# Swapping side chains on a nanobody against a PIN domain protein

The target is a PIN domain-containing protein from Spirochaetota.

Target sequence: MVAYLDCSVLLRYVLLGDTGLRHAMNFPTLVSSELLEIECRRTISRCRLQNELDDTGVVQALLRLDETFEMMDLVEMDAGIKRRAMGSFPVVIKTLDALHLATALALAEQEDQASIQVFSYDKAMNLCARALGFGAPLLV

Starting nanobody, numbered sequentially along its chain: EVQLVESGGGLVQAGGSLRLSCAASGSITRIKGMGWYRQAPGKQRVVVASIFSESFISYSNSVKGRFTISRDNAKNTVYLQMNSLKPEDTAVYYCWLVQGFRVQYWGQGTQVTVSS

All structures and binding effects here are computed predictions, not measurements.

## 1. F101Y/Q104E

Q: Is F101Y/Q104E likely to make the binder stickier?

A: No, it is predicted to be far less sticky, so the starting design remains the parent, meaning the best design so far. In the binder's CDR3 loop, Phe101 rests against target Asp73 and Val75, while Gln104 hydrogen-bonds to target Thr29 and the Met1 backbone. Glutamate lacks glutamine's hydrogen-bond donor, which may matter, but the candidate has no reliable bound model.

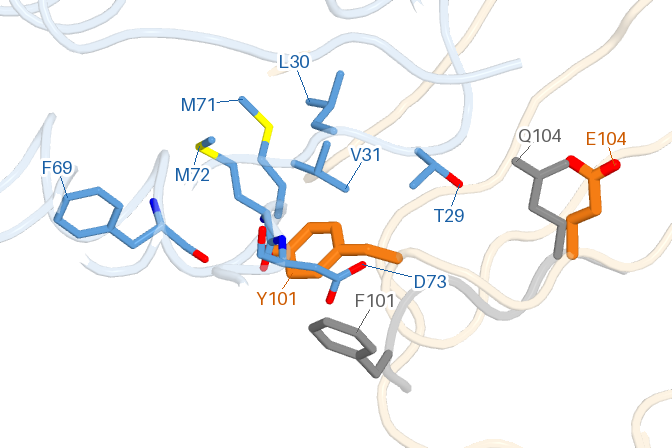
F101Y/Q104E overlaid on the parent's pose, with old side chains gray, new ones orange and target residues, including Thr29 and Asp73, blue. Here and below, any dashes link polar atoms that lie close in one sampled model; the description keeps to bonds found in a majority of the models.

## 2. G100H/Q104Y

Q: Does G100H/Q104Y gain or lose affinity compared with the parent?

A: It loses a great deal of predicted affinity and cannot be placed with confidence. Binder Gly100 only grazes target Asp73, and histidine there could restrict the loop. Tyrosine at 104 may be too bulky to reproduce glutamine's hydrogen bonds.

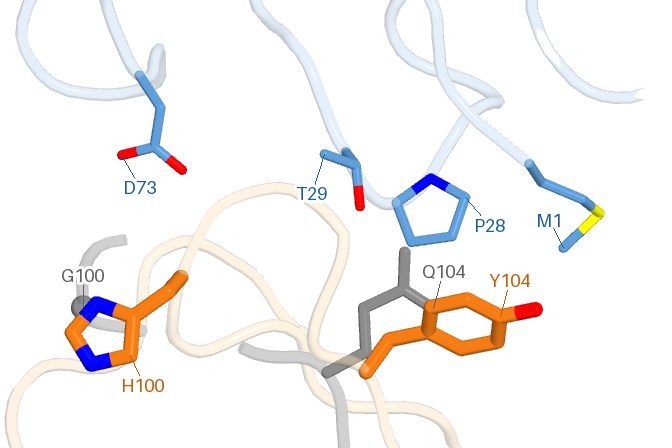
G100H/Q104Y beside target Met1, Pro28, Thr29 and Asp73.

## 3. S50D/F101Y

Q: Is S50D/F101Y tolerated without loss of affinity?

A: No, predicted affinity falls sharply, and the binding geometry becomes uncertain. Ser50, in the binder's CDR2 loop, hydrogen-bonds to the backbone of target Met25, where a partly buried aspartate could be costly. F101Y has now appeared in two poor candidates, but never alone.

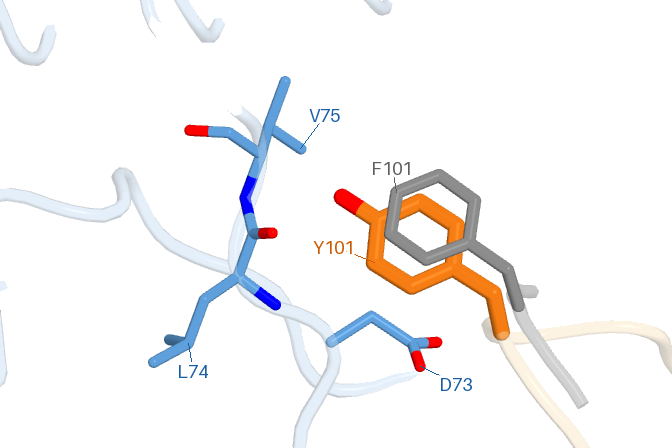
F101Y overlaid on the parent's pose near target Asp73, Leu74 and Val75.

## 4. F56I/Q104E

Q: Is binding preserved in F56I/Q104E?

A: No, predicted binding is greatly reduced. Binder Phe56 nestles among target Tyr13, Met25, Glu67, Thr68 and Met71. Isoleucine branches close to the backbone and may fit this patch poorly, while Q104E again removes a donor. With no dependable model, both explanations are tentative.

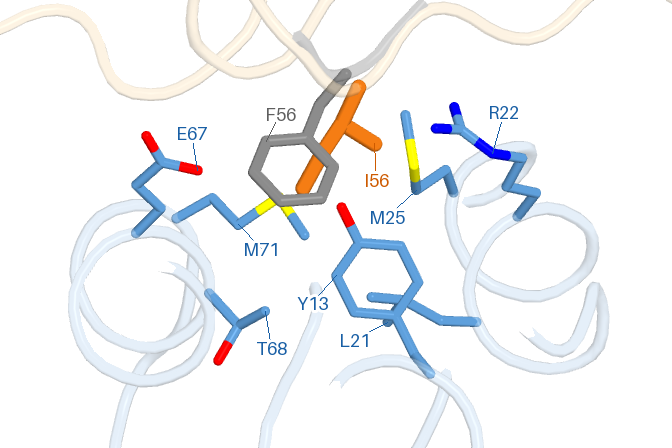
F56I overlaid on the parent's pose among target Tyr13, Met25, Glu67 and Met71.

## 5. F52Y/F56L

Q: Does F52Y/F56L disrupt association with the target?

A: Yes, association is predicted to weaken. Binder Tyr52 keeps phenylalanine's contacts with target Met25, Leu30 and Met71 and adds hydrogen bonds to the Phe27 and Pro28 backbone. Binder Leu56 loses target Thr68, while binder Ser53 and Ser55 gain hydrogen bonds to target Glu67. These contacts do not readily explain the loss, though burying a hydroxyl can cost more than its bonds repay.

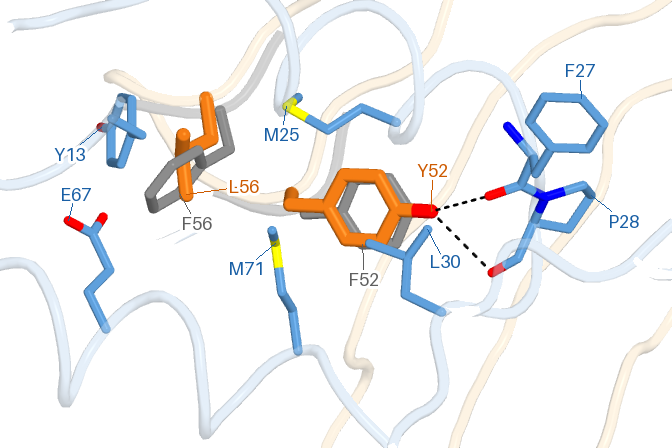
F52Y/F56L with target Tyr13, Met25, Phe27, Pro28 and Met71.

## 6. S55D/W96F

Q: Is S55D/W96F likely to make a stickier binder?

A: No, it is expected to be much less sticky, and no convincing complex emerges. Binder Ser55 sits at the edge of target Arg22 and Glu67, and the latter could repel an aspartate. Shrinking binder Trp96 may also weaken its hold on target Pro28.

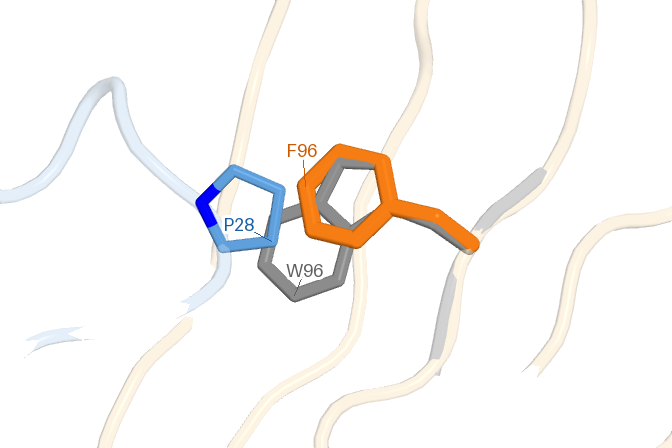
W96F overlaid on the parent's pose beside target Pro28.

## 7. Y59F/G100R

Q: Does affinity rise or fall with Y59F/G100R?

A: Predicted affinity falls. Binder position 59 makes no lasting target contact with either ring. Binder Arg100, like the glycine before it, only brushes target Asp73 and forms no salt bridge. Its neighbor Phe101 loses contact with target Asp73 and Val75, suggesting a disturbed loop.

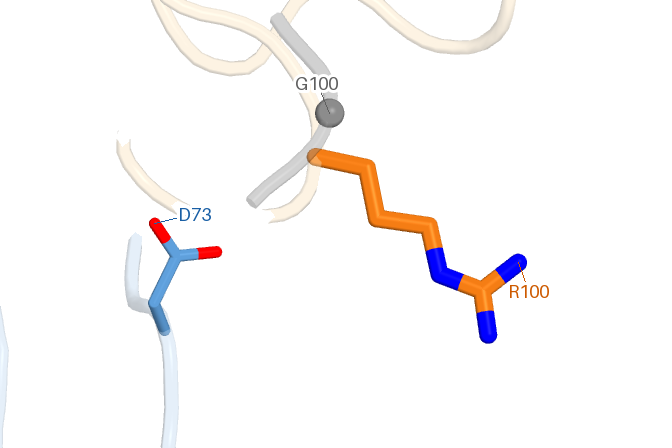
G100R near target Asp73.

## 8. S50G/F52R

Q: Can the binder take S50G/F52R without losing affinity?

A: No, computed affinity drops. Binder Gly50 gives up serine's hydrogen bond to target Met25. Binder Arg52 bonds to the target backbone at Met25, Phe27 and Pro28 and still touches Leu30 and Met71, but placing a charge on this greasy surface is probably expensive. Framework contacts shift too, with binder Tyr37 releasing target Asn26 and Pro28, and binder Val47 gaining target Met1 and Phe27.

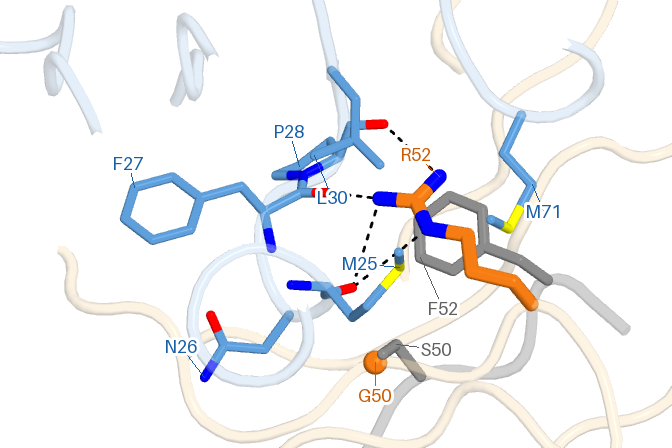
S50G/F52R with target Met25, Phe27, Pro28, Leu30 and Met71.

## 9. F52W/R102K

Q: Does F52W/R102K preserve binding?

A: No, predicted binding is far weaker, with no trustworthy arrangement of the two proteins. Binder Arg102 lies along target Thr29, Val31, Asp73 and Leu107 and hydrogen-bonds to Gln110. Lysine keeps the charge but lacks arginine's reach and flat tip. Tryptophan may also overcrowd binder position 52.

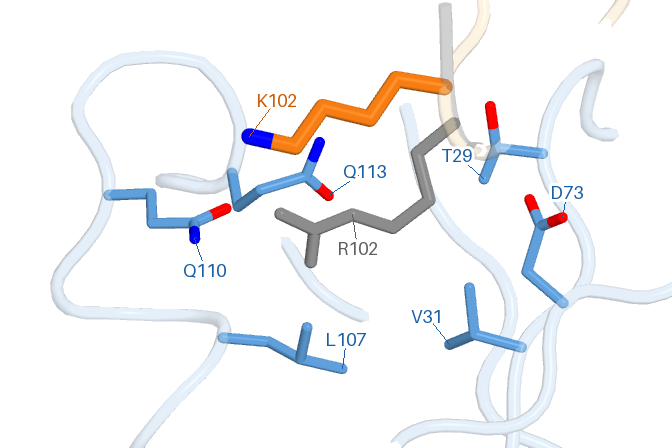
R102K overlaid on the parent's pose near target Val31, Asp73, Leu107 and Gln110.

## 10. K32E/F56W

Q: Does K32E/F56W interfere with association?

A: Yes, severe disruption is predicted, and the pose is unresolved. Lys32, in the binder's CDR1, forms a salt bridge with target Asp73 and hydrogen-bonds to the Met72 backbone. Glutamate would likely turn that attraction into repulsion, while tryptophan may be too large for binder position 56.

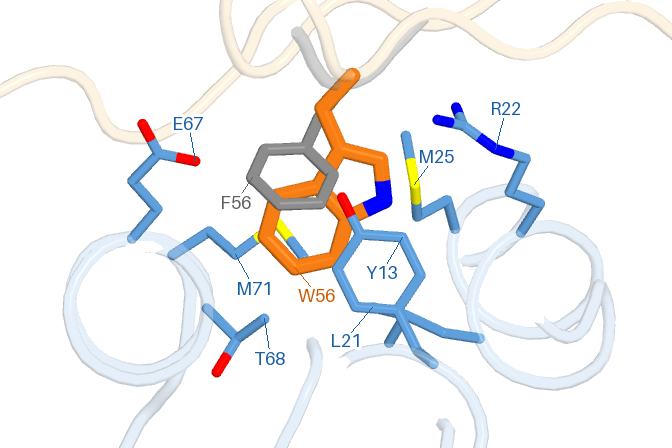
F56W overlaid on the parent's pose among target Tyr13, Met25, Glu67 and Met71.

## 11. F56L/F101I

Q: Should F56L/F101I make the binder stickier?

A: No, predicted binding is about the same, and the parent stays. Binder Leu56 keeps target Tyr13, Met25, Glu67 and Met71, and binder Ser53 and Ser55 again bond to target Glu67. Binder Ile101 loses target Val75 and scarcely reaches Asp73. The swaps may be individually neutral or may cancel. Either way, F52Y now looks the likelier problem in candidate 5.

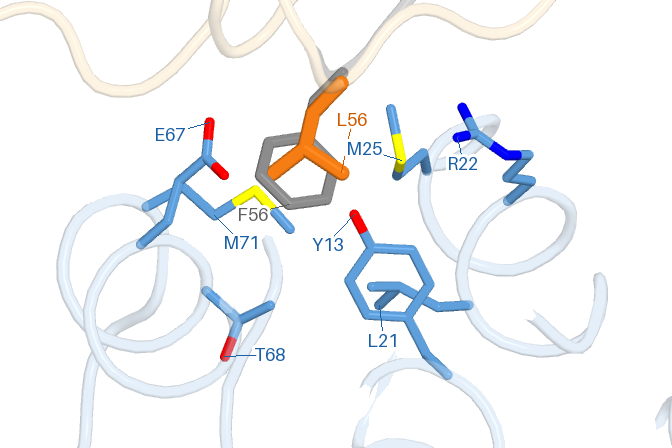
F56L among target Tyr13, Met25, Glu67 and Met71.

## 12. S50Q/F56Y

Q: Does S50Q/F56Y gain or lose affinity?

A: It is predicted to lose heavily, and its placement is unreliable. Flexible glutamine may fail to reproduce binder Ser50's hydrogen bond to target Met25. Tyrosine at binder position 56 could push a hydroxyl into a largely hydrophobic patch.

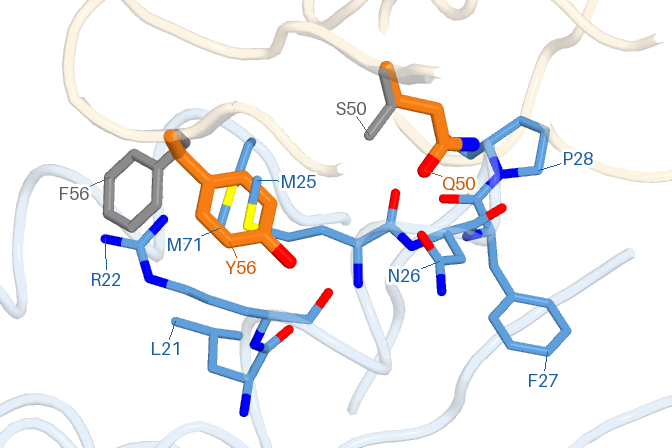
S50Q/F56Y overlaid on the parent's pose near target Met25, Asn26, Phe27 and Met71.

## 13. S50H/S55T

Q: Is S50H/S55T tolerated without loss of affinity?

A: Yes, predicted affinity even improves, and this candidate becomes the parent. Binder His50 keeps the hydrogen bond to the target's Met25 backbone and adds ring contacts with Asn26 and Phe27. Binder Ser58 also gains a bond to that backbone, although binder Tyr37 loses target Asn26 and Pro28, and binder Phe52 loses target Leu30. Binder Thr55 stays peripheral, so histidine offers the more visible explanation, but neither swap is tested alone.

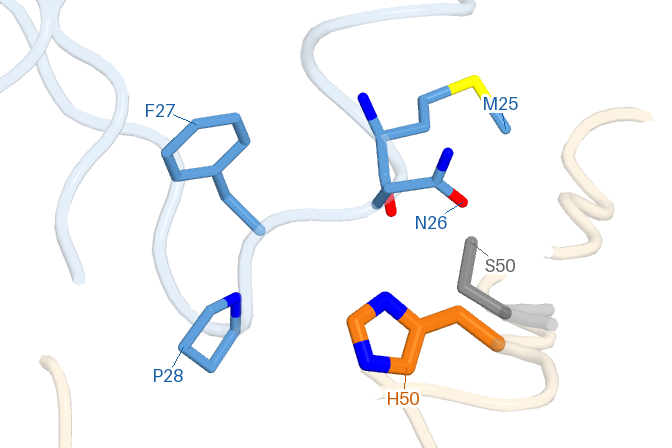
S50H beside target Met25, Asn26, Phe27 and Pro28.

## 14. F52Y/R102K

Q: Is binding preserved when F52Y/R102K is added?

A: No, predicted binding drops steeply, leaving no credible pose. In this parent, binder Arg102 forms a salt bridge with target Glu111, and binder Phe52 touches target Met25 and Met71. Lysine may fall short, and tyrosine may bury its hydroxyl. Both swaps have appeared in weaker candidates before.

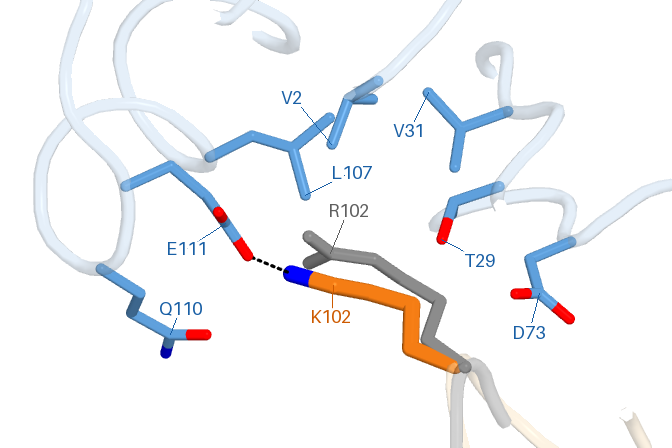
R102K with target Thr29, Val31, Asp73 and Glu111.

## 15. F56L/V98S

Q: Does F56L/V98S disrupt association?

A: No, association is predicted to strengthen, and both swaps join the parent. Binder Leu56 keeps the ring's target contacts except Thr68, while binder Ser53 and Thr55 gain hydrogen bonds to target Glu67. Such bonds accompany F56L each time, so the smaller side chain may let CDR2 settle closer.

Binder Ser98, like valine, hardly meets target Pro28, yet CDR3 rearranges. Arg102 gives up target Thr29, Val31 and its backbone bond to Asp73, and binder Phe101 now holds those contacts. The gain could come from either loop.

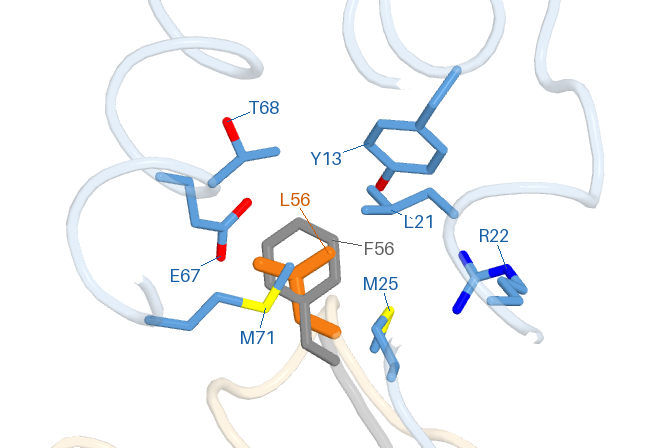
F56L surrounded by target Tyr13, Met25, Glu67, Thr68 and Met71.

## 16. S58N/Q104E

Q: Is S58N/Q104E likely to make the binder stickier?

A: No, it is predicted to be less sticky. Binder Asn58 still bonds to target Asn26, but trades serine's bond to the Met25 backbone for one to the Arg22 backbone. Binder Glu104 loses glutamine's hydrogen bonds to target Thr29 and the Pro28 backbone, consistent with a need for a neutral amide here.

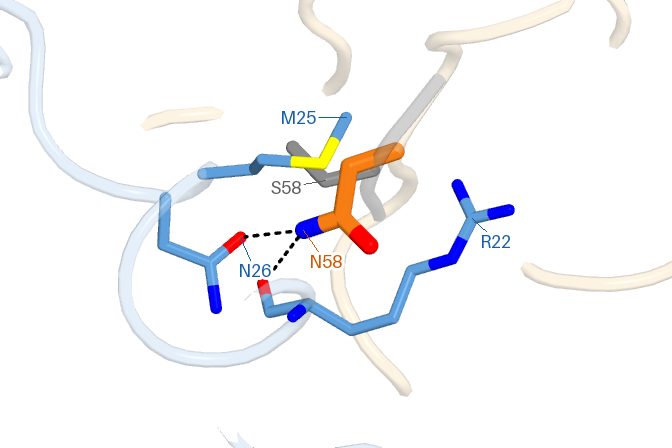
S58N beside target Arg22, Met25 and Asn26.

## 17. S58N/F101V

Q: Does S58N/F101V gain or lose affinity against the parent?

A: It loses predicted affinity. Binder Asn58 makes the same trade as before. Binder Val101 keeps target Thr29, Val31 and Asp73 but no longer reaches Leu107. The shorter side chain may be responsible, though S58N is common to this loss and the previous one.

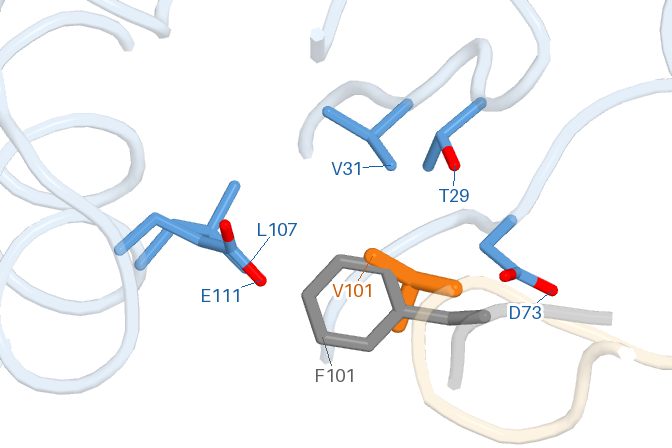
F101V with target Thr29, Val31, Asp73 and Leu107.

## 18. F52N/S58D

Q: Is F52N/S58D tolerated without loss of affinity?

A: No, the predicted loss is large, and the candidate finds no well-defined position. Asparagine removes binder Phe52's ring from target Met25, Leu30 and Met71. Aspartate at binder position 58 cannot normally donate a hydrogen bond as serine does, which may cost the link to the target's Met25 backbone.

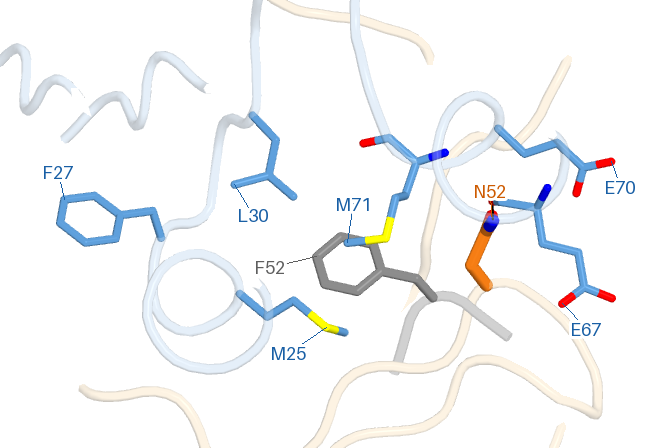
F52N near target Met25, Phe27, Leu30 and Met71.

## The resulting design

The best design is candidate 15, which carries S50H/S55T/F56L/V98S. It has a confidently modelled interface and is predicted to bind far better than the starting nanobody.

Final sequence: EVQLVESGGGLVQAGGSLRLSCAASGSITRIKGMGWYRQAPGKQRVVVAHIFSETLISYSNSVKGRFTISRDNAKNTVYLQMNSLKPEDTAVYYCWLSQGFRVQYWGQGTQVTVSS

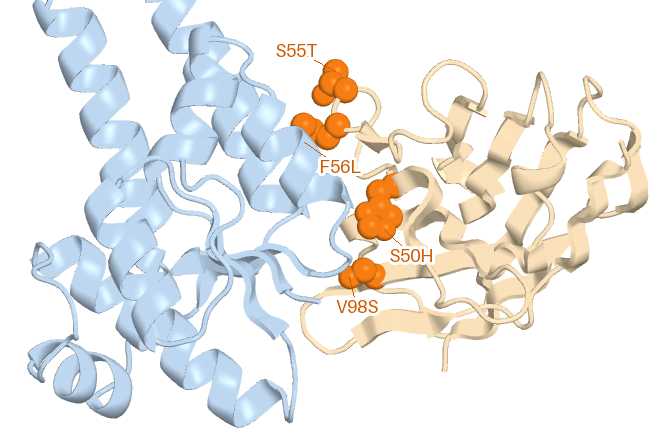
The whole final complex, with the target pale blue, the binder pale orange and side chains that differ from the start as orange spheres.

## What this target wants from a binder

The predictions favor a CDR2 that covers the hydrophobic surface around target Met25 and Met71 and makes hydrogen bonds along its rim. On the binder, that means phenylalanine at 52, leucine at 56, histidine at 50 against target Asn26 and Phe27, and small hydroxyl side chains at 53, 55 and 58.

Elsewhere, the favored binder keeps a positive Lys32 for target Asp73, a broad Trp96 ring over target Pro28 and a Phe101 long enough to reach target Leu107. Binder Arg102 reaches target Gln110, and the amide of binder Gln104 bonds to target Pro28 and Thr29.

The predictions disfavor new acidic residues at this interface, since every candidate with one fares worse. The same holds for polar, charged or larger replacements at binder position 52, and for lysine at 102. Extra hydrogen bonds alone do not ensure better predicted binding. Because the swaps all come in pairs, these preferences remain inferences.